Reading the mutants of a minibinder against an L,D-transpeptidase

The target is an L,D-TPase catalytic domain-containing protein from Alphaproteobacteria.

Target sequence: MLILKRNYFLLHGYNKYRCSIGRNGIKRFKKEGDCCTPTGKFSLGPIYFRKDKILKLKTKIRAFPITKNMYWEDNPNSKNYNKLSFNKLNSNEKLFRSDNIYDIILVINYNMNPIVPKKGSAIFIHVAKNNFIPTKGCIALRKRDLIIMISKLSKNEKILITF

Starting minibinder: DDFNDSEANLDPVLRYLTLFLINFTSGKSKKYAKKVFKKKGLTKKEKKKYIKKLEKIHYKYIN

This is the structural model for those sequences.
């Protein structure tokens, strides 16, 4: 199980990965746009990755290439809120980016069953910028560390995010 | 909206595979993916069977 506490390290057994989190910290009852990382215990996956940048990704979790038409819908009024979309509909979250932050996305299944509008969307584990700039709610790791971590995750791995 | 309770709207792997094939293939593969996208009330075994078939098509397309 992955464990995140307020110490900015993502733990997996004896492994310890430096991370950044939401700019406004960890919150129990997050809302869309509050820049918080939510508390709870969540399933992980699938993985989306830039197959044009990463030749082989070692993982037990289903992993799929990111293509130019892939979006994550983050508009609370969308019928596809907090879901993958292949069209630019009610979404500002393009997955095929010019930078490297979405070279690897591991989905944290927050607000999925059921999806509740305005409760928050697009909570990922992704690649950090070089200076670990705080996120809008995602967890960000160095690319090298994210690759290593993913190679060690079980098929049914979960994350616990707590204070 | 007739698809909110479809299995593809509830399962992210099934959603990715169906939408990918709908958007990037033609003919039989696209028609099959559209049919699967609309499915409701699948058992775990049935869903696994559809995912396996869709993954084979997806693998051939991306390789």
């Amino acid at each position: 199980m992955l464990i995140l506490k307020r110490n900015y390290f993502l733990l997996h057994g004896y492994n310890k990965y430096r991370c950044s989190i939401g700019r406004n910290g960890i919150k129990r009852f997050k809302k869309e746009g509050d820049c918080c990382t939510p508390t709870g215990k969540f399933s992980l996956g699938p993985i989306y990755f830039r197959k044009d940048k990463i030749l082989k990704l070692k993982t037990k979790i289903r992993a799929f290439p990111i293509t130019k038409n892939m979006y994550w819908e983050d508009n609370p009024n969308s019928k596809n809120y907090n879901k993958l979309s292949f069209n630019k509909l009610n979404s500002n979250e393009k997955l095929f980016r010019s930078d490297n932050i979405y070279d690897i996305i591991l989905v944290i299944n927050y607000n999925m069953n059921p999806i509740v509008p305005k409760k928050g969307s697009a909570i990922f584990i992704h690649v950090a910028k070089n200076n670990f700039i705080p996120t809008k709610g995602c967890i960000a790791l160095r690319k090298r560390d994210l690759i290593i971590m993913i190679s060690k995750l079980s098929k049914n791995e979960k994350i616990l995010i707590t204070f | 909206d007739d698809f909110n309770d479809s299995e593809a709207n509830l399962d992210p792997v099934l959603r990715y595979l169906t939408l990918f094939l709908i958007n990037f293939t033609s003919g039989k593969s696209k028609k099959y993916a559209k049919k699967v996208f609309k499915k409701k009330g699948l058992t775990k075994k049935e869903k696994k069977k559809y995912i396996k078939k869709l993954e084979k098509i997806h693998y051939k397309y991306i390789n």

All structures and binding outcomes here come from computation, and none has been measured.

Q: Val13, in the binder's first helix, rests against the target's Arg62 and Phe64. What does the replacement V13T do?

A: Predicted affinity is lower. Threonine keeps both neighbours, and the binder's Tyr16 even gains a hydrogen bond to the backbone of the target's Pro65. Threonine has nearly the shape of valine but trades a methyl for a hydroxyl, which is probably a poor exchange beside an aromatic ring.

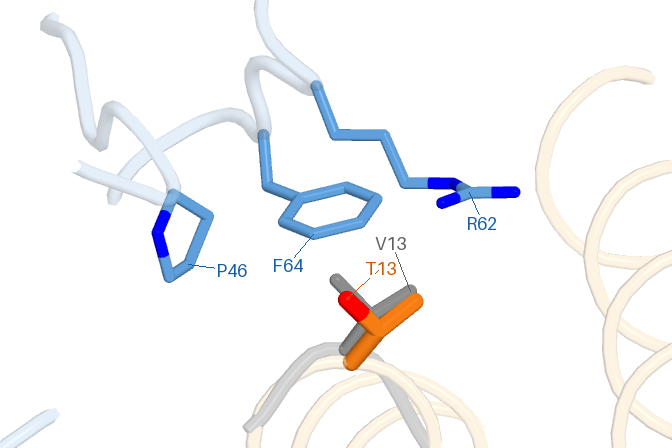
V13T beside target Pro46, Arg62 and Phe64, with the old side chain gray, the new one orange and the target's residues blue. In every panel, a dashed line is a polar contact in that particular model; the discussion ignores those that don't recur across predictions.

Q: One helical turn along, the binder's Leu17 also lies against the target's Phe64. How does L17N fare?

A: The mutant is far less likely to bind, by the model, which cannot place it reliably on the target. Asparagine is shorter and polar, so it plausibly spoils the nonpolar cover over Phe64 or weakens the binder's own helix.

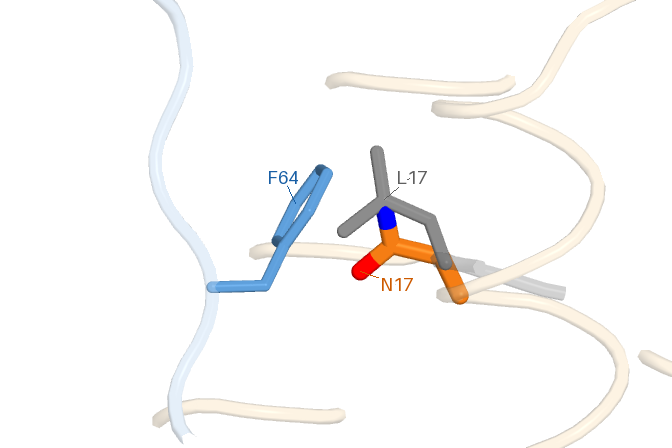
L17N with target Phe64.

Q: The binder's Tyr16 sits among the target's Tyr48, Phe64, Met70, Leu84 and Phe86. Binder Phe20 meets target Phe86, and binder Phe24 meets target Thr67, Asn69 and Phe86. What follows from Y16W, F20H and F24R together?

A: The combination is predicted to be strongly deleterious, and no dependable complex emerges. Tryptophan may crowd its site, while histidine and arginine bring polarity to a largely nonpolar face. This mutant cannot tell us which matters most.

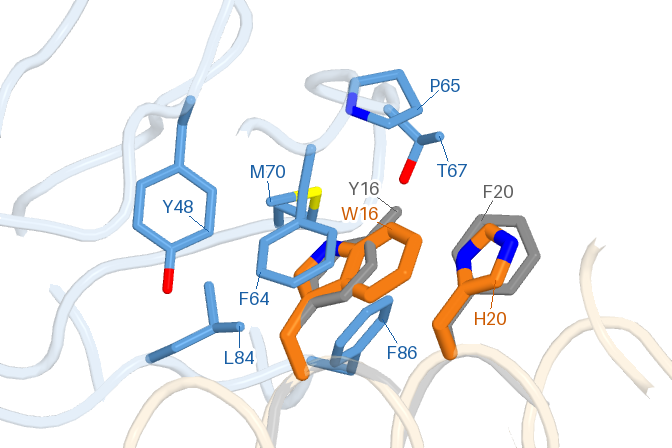
Y16W and F20H among target Tyr48, Phe64, Pro65, Thr67, Met70, Leu84 and Phe86.

Q: Asn9, early in the binder's first helix, only grazes the target's Asn80 and Lys83. What is the effect of N9D?

A: It is predicted to be neutral, and the starting design stays the current lead. Aspartate leans on Lys83 and forms a salt bridge with it, and the binder's Arg15 picks up contact with target Leu84. A charge pair at the edge of an interface may only repay the cost of shedding water.

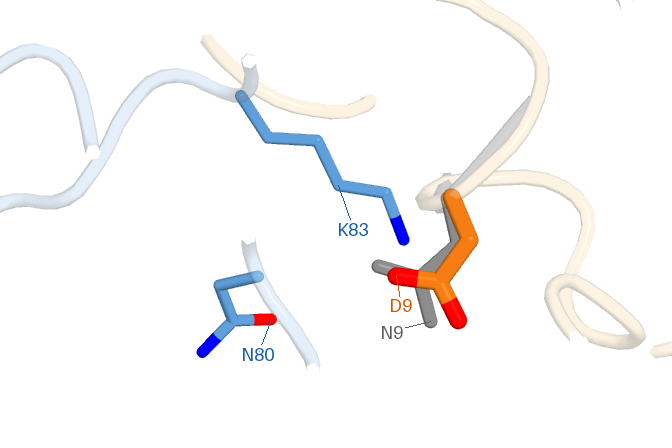
N9D near target Asn80 and Lys83.

Q: Consider the binder's Tyr16 alone, in its cluster of target Tyr48, Phe64, Met70, Leu84 and Phe86. What happens with Y16E?

A: Predicted affinity is much lower, and the binder's placement becomes uncertain. Glutamate gives up the ring and would carry a negative charge into hydrophobic surroundings, which is probably costly on both counts.

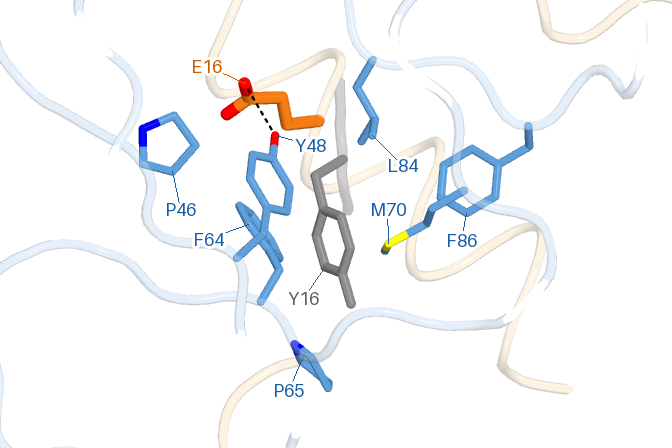
Y16E with target Pro46, Tyr48, Phe64, Pro65, Met70, Leu84 and Phe86.

Q: The binder's Leu19 touches the target's Phe86. In the binder's third helix, Glu55 forms a salt bridge with target Arg62, and His58 brushes target Phe64 and Pro65. Where does a mutant with L19D, E55L and H58S rank?

A: It ranks far lower, with no trustworthy arrangement of the two proteins. Aspartate facing Phe86 is a reasonable suspect, but the salt bridge and the histidine ring disappear at the same time, so the blame cannot be assigned.

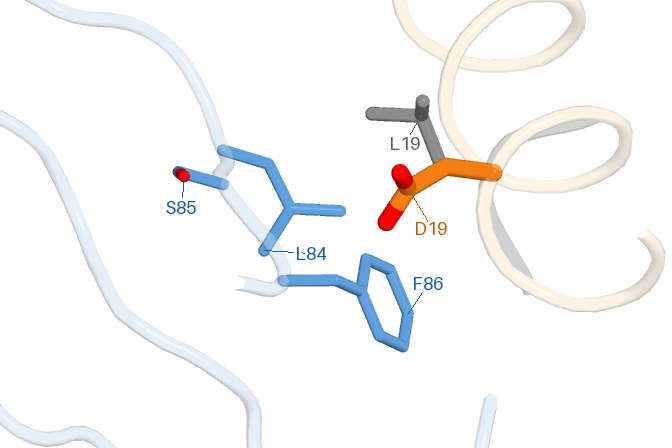
L19D near target Leu84, Ser85 and Phe86.

Q: The binder's His58 makes only glancing contact with the target's Phe64 and Pro65. What does H58F do by itself?

A: Predicted affinity is higher, and this mutant becomes the current lead. Phenylalanine settles against both residues. The binder's Tyr16 also gains a hydrogen bond to the backbone of target Pro65, and binder Phe20 reaches target Thr67. A larger, wholly nonpolar ring likely suits this surface better than histidine does.

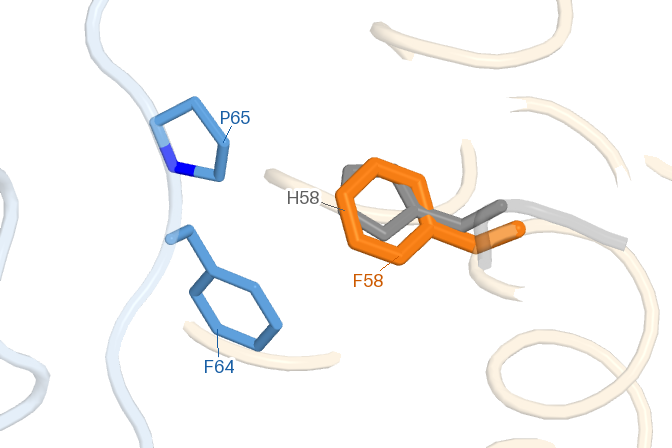
H58F beside target Phe64 and Pro65.

Q: With Phe58 in place, the binder's Val13 touches the target's Pro46, Arg62 and Phe64. How does V13T fare in this setting?

A: It is predicted to be deleterious here too. Threonine holds on to Arg62 and Phe64 but loses Pro46. The same result in two backgrounds suggests that the site prefers a purely hydrocarbon side chain.

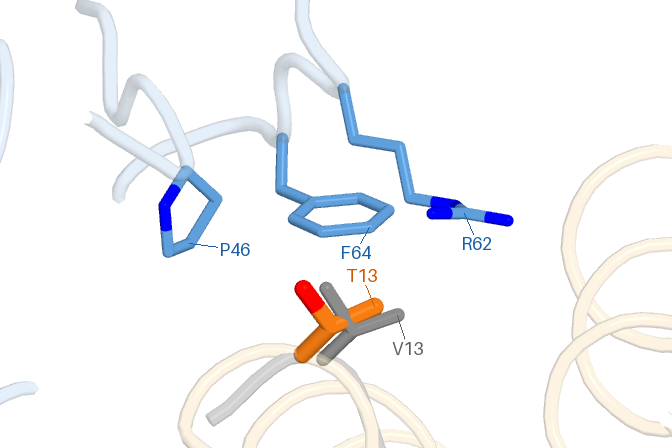
V13T in the Phe58 background, with target Pro46, Arg62 and Phe64.

Q: Binder Asn4, in the opening loop, touches target Lys79, and binder Asn9 has a backbone hydrogen bond to target Lys83. Binder Arg15 lies against Lys83 despite their like charges and hydrogen-bonds to the backbone of target Leu84. What comes of N4I, N9S and R15F?

A: The mutant ranks far below the current lead. Ile4 still meets Lys79, Ser9 touches and hydrogen-bonds to Lys83, and Phe15 lies on Lys83 and Leu84. The binder's Phe3 finds target Asn80, but binder Val13 loses target Pro46 and binder Phe20 loses target Thr67. The like-charge pairing is gone, yet so is arginine's backbone hydrogen bond, which may be worth more. None of the replacements is isolated here.

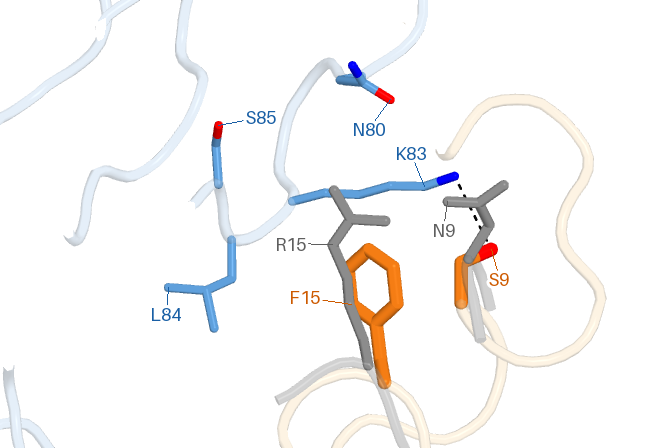
R15F and N9S near target Asn80, Lys83, Leu84 and Ser85.

Q: The binder's Asp2, in the opening loop, has no lasting target contact, and its Asn9 has the backbone hydrogen bond to target Lys83. Binder Tyr16 occupies its hydrophobic cluster and bonds to the backbone of target Pro65. What about D2Y, N9A and Y16W?

A: By the model, this mutant is much less likely to bind, and it has no well-defined position on the target. Both mutants carrying Y16W fare this way, which hints that tryptophan is too bulky, although each has other replacements as well.

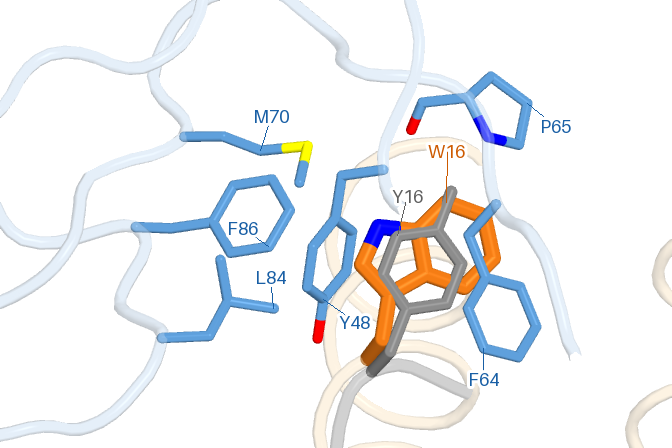
Y16W among target Tyr48, Phe64, Pro65, Met70, Leu84 and Phe86.

Q: The binder's Ser6, in the same loop, makes no consistent contact with the target. Binder Phe24 rests on target Thr67 and Phe86, and binder Glu55 pairs with target Arg62. What do S6T, F24Y and E55L do together?

A: The set is predicted to be beneficial, and all three are carried into the current lead. Thr6 remains uninvolved. Tyr24 keeps the old ring contacts and adds a hydrogen bond to Thr67, while Leu55 exchanges the salt bridge for contact with target Phe64. The binder's Arg15 also gains a hydrogen bond to target Asn80. Either the new hydroxyl or the extra cover on Phe64 could explain the gain, and the salt bridge appears dispensable.

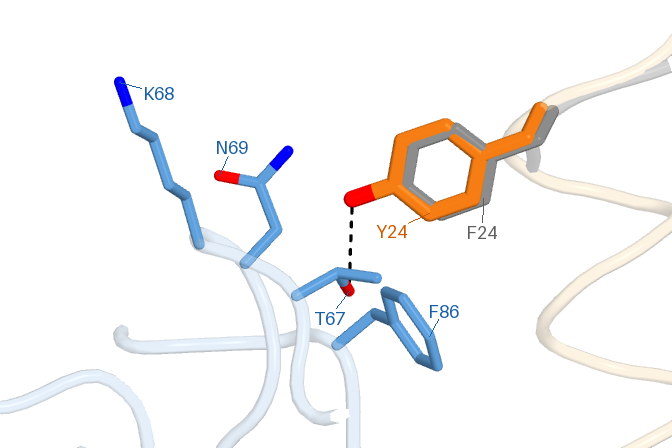
F24Y with target Thr67, Lys68, Asn69 and Phe86.

Q: In the current lead, the binder's Phe20 lies against the target's Thr67. What is the result of F20H alone?

A: Predicted affinity is far lower. The binder shifts, with histidine touching target Phe64 and Pro65 and binder Val13 losing target Arg62. The larger nonpolar ring probably helps to hold the helix in position, doing more than its modest contact suggests.

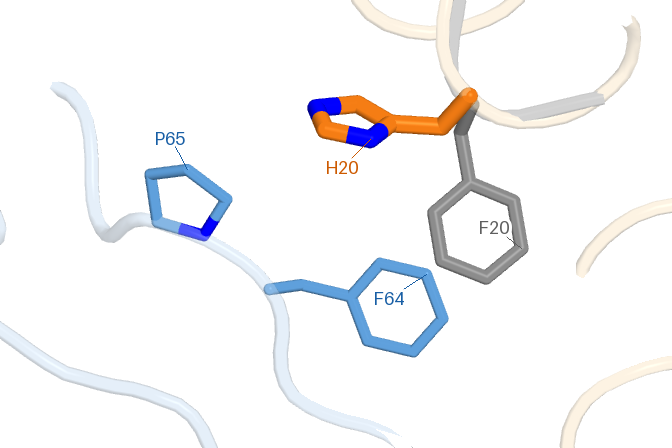
F20H with target Phe64 and Pro65.

Q: Binder Tyr16 now touches target Tyr48, Phe64, Met70 and Leu84 and bonds to the Pro65 backbone. Binder Leu19 meets target Phe86, and binder Tyr24 meets target Thr67 and Phe86, with a hydrogen bond to the threonine. How do Y16M, L19Y and Y24S fare?

A: Together they are predicted to be highly deleterious, leaving the model unsure where the binder sits. Two rings and their hydrogen bonds are removed while position 19 grows bulkier, and any of these changes could be responsible.

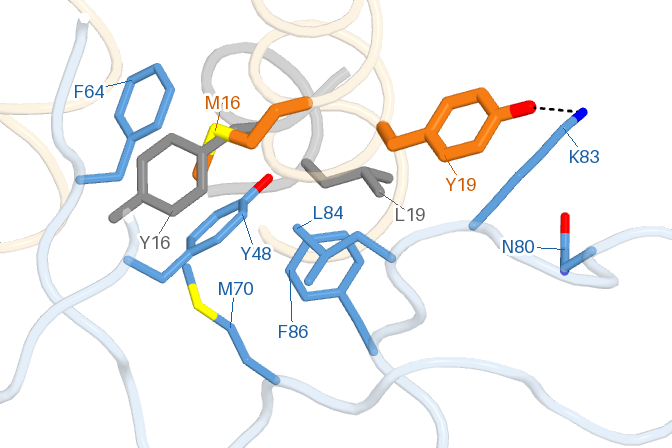
Y16M and L19Y among target Tyr48, Phe64, Met70, Asn80, Lys83, Leu84 and Phe86.

Q: The binder's Tyr16 has its ring against target Tyr48, Phe64, Met70 and Leu84, and a hydrogen bond to the Pro65 backbone. What does Y16K do?

A: The mutant ranks much lower. The binder docks differently, with lysine against the target's Asn69 and away from the cluster. Taken with Y16E, this suggests that the site disfavors a charge of either sign in place of the ring.

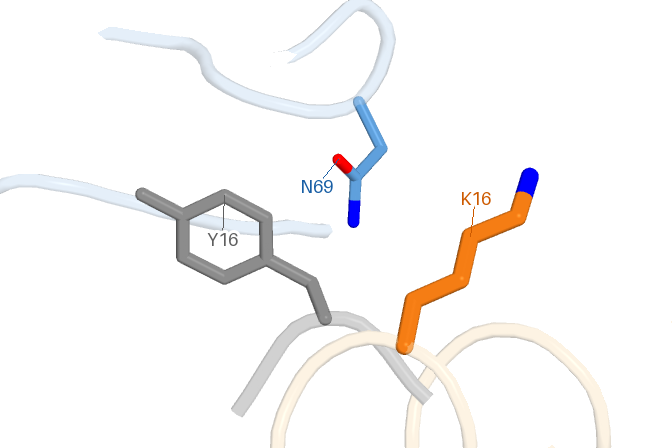
Y16K with target Asn69.

Q: The binder's Val13 rests on the target's Arg62 and Phe64. What happens when V13G removes its side chain?

A: The model finds the mutant far less likely to bind. It adopts another orientation, in which glycine only skims target Asn69 and Phe86. Glycine would leave a gap over Phe64 and also tends to loosen helices, so packing and folding may both suffer.

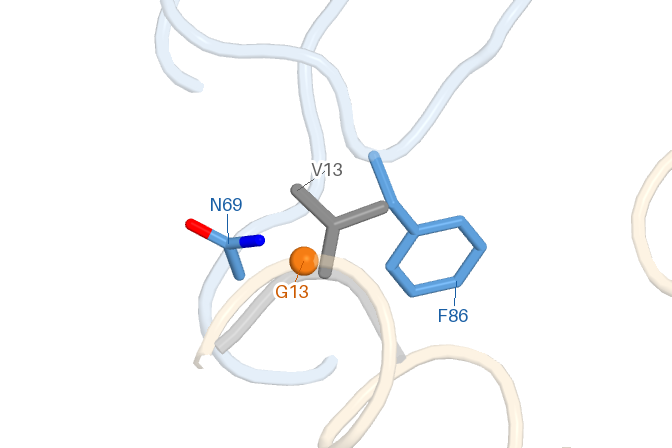
V13G with target Asn69 and Phe86.

Q: Asn23, in the binder's first helix, sits against the target's Phe86. How does N23L change things?

A: Predicted affinity is much lower, and no reliable docking is found. Leucine would seem a natural partner for phenylalanine, so the contacts do not explain this result. Asparagine's smaller size or its polarity may matter.

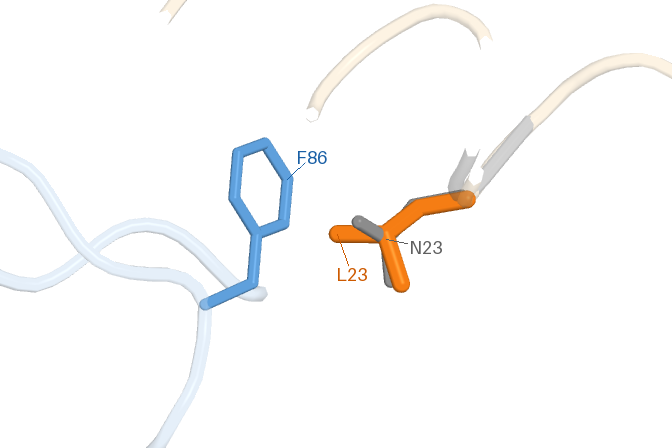
N23L beside target Phe86.

Q: The binder's Phe3, in the opening loop, grazes target Lys79, and its Tyr59, in the third helix, grazes target Ala63. Binder Tyr16 holds its usual cluster and its bond to the backbone of target Pro65. Where do F3W, Y16F and Y59F lead?

A: The mutant ranks lower, though less drastically than the others altered at position 16. Phe16 keeps the ring contacts with target Tyr48, Phe64, Met70 and Leu84 but cannot make the hydrogen bond. Trp3 touches target Ile115, Phe59 has no regular partner, and binder Phe20 loses target Thr67. The missing hydroxyl at position 16 is a plausible cause, though the other replacements may contribute.

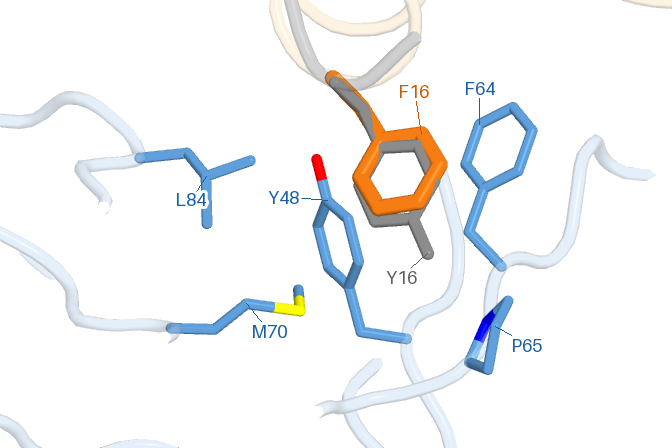
Y16F among target Tyr48, Phe64, Pro65, Met70 and Leu84.

Q: Pro12, in the binder's first helix, touches the target's Pro46. What is the effect of P12Q?

A: The mutant is more likely to bind, by the model, and becomes the current lead. Glutamine keeps Pro46 and hydrogen-bonds to target Asn109. Binder Glu7 now meets target Asn113, and binder Ala8 meets target Asn109 and Met112. In exchange, binder Arg15 loses its bond to target Asn80, and binder Leu17 leaves target Phe64. Removing proline may let the start of the helix settle against a new patch, with the glutamine amide securing it.

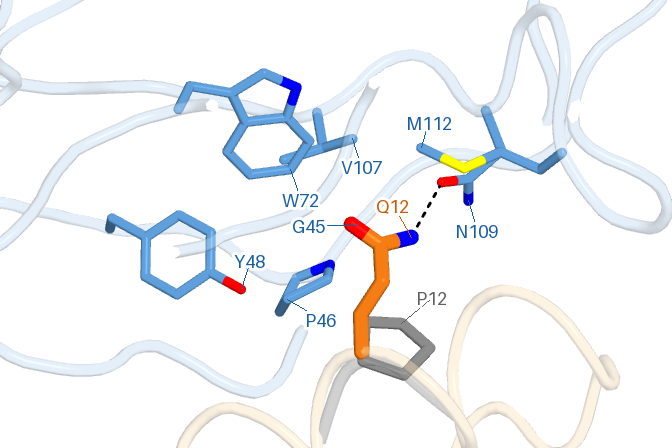
P12Q with target Gly45, Pro46, Tyr48, Trp72, Val107, Asn109 and Met112.

Q: Next to Gln12, the binder's Val13 touches the target's Pro46, Arg62 and Phe64. What does V13I do?

A: Predicted affinity is about unchanged, so valine stays. Isoleucine touches the same residues. The site seems to tolerate an extra carbon without rewarding it, provided the side chain remains nonpolar.

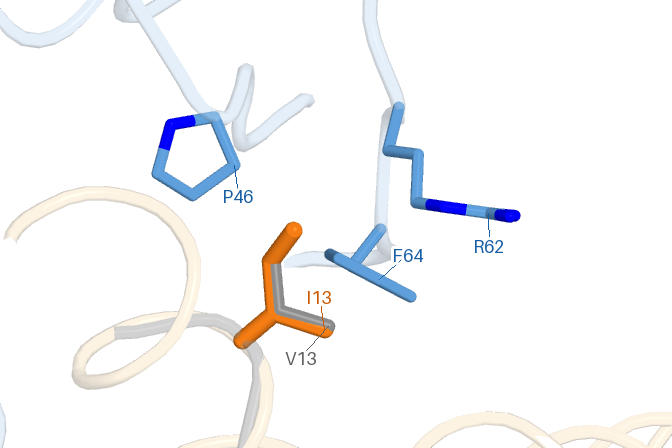
V13I beside target Pro46, Arg62 and Phe64.

The best design overall is the P12Q mutant, which also carries S6T, F24Y, E55L and H58F. It ranks far higher than the starting design, and its interface is predicted with confidence.

Final sequence: DDFNDTEANLDQVLRYLTLFLINYTSGKSKKYAKKVFKKKGLTKKEKKKYIKKLLKIFYKYIN

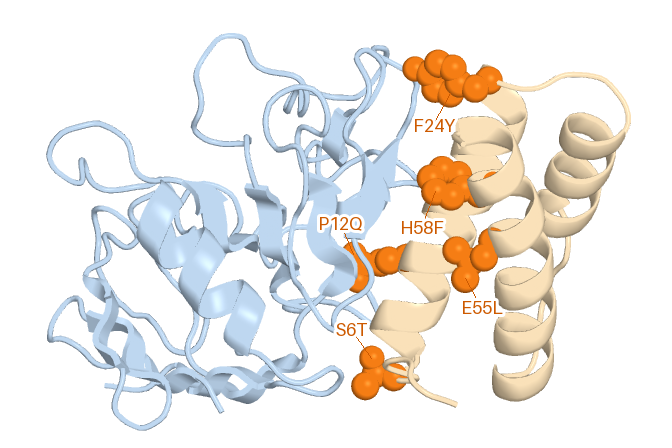
The whole final complex, with the target pale blue, the binder pale orange and the side chains that differ from the start as orange spheres.

The predictions favor a binder whose first helix lays nonpolar side chains across the target's Phe64 and Phe86. At its centre they favor tyrosine at binder position 16, with the ring among target Tyr48, Phe64, Met70 and Leu84 and a hydrogen bond to the Pro65 backbone. Around it, they favor valine or isoleucine at binder position 13, leucine at 17 and phenylalanine at 20. From the third helix, they favor phenylalanine at 58 against target Phe64. Leucine at 55 and tyrosine at 24 are supported as part of a group, and leucine at 19 stays against target Phe86, though it is never varied alone.

At the margins, the predictions favor particular polar side chains: glutamine at binder position 12 for target Asn109, asparagine at 23 beside target Phe86 and, less certainly, arginine at 15 for the backbone of target Leu84. A salt bridge to target Lys83 brings no predicted gain, and the one to Arg62 can be given up. The replacements to avoid in the binder are a charge, and probably tryptophan, at 16, threonine or glycine at 13, asparagine at 17, histidine at 20 and leucine at 23.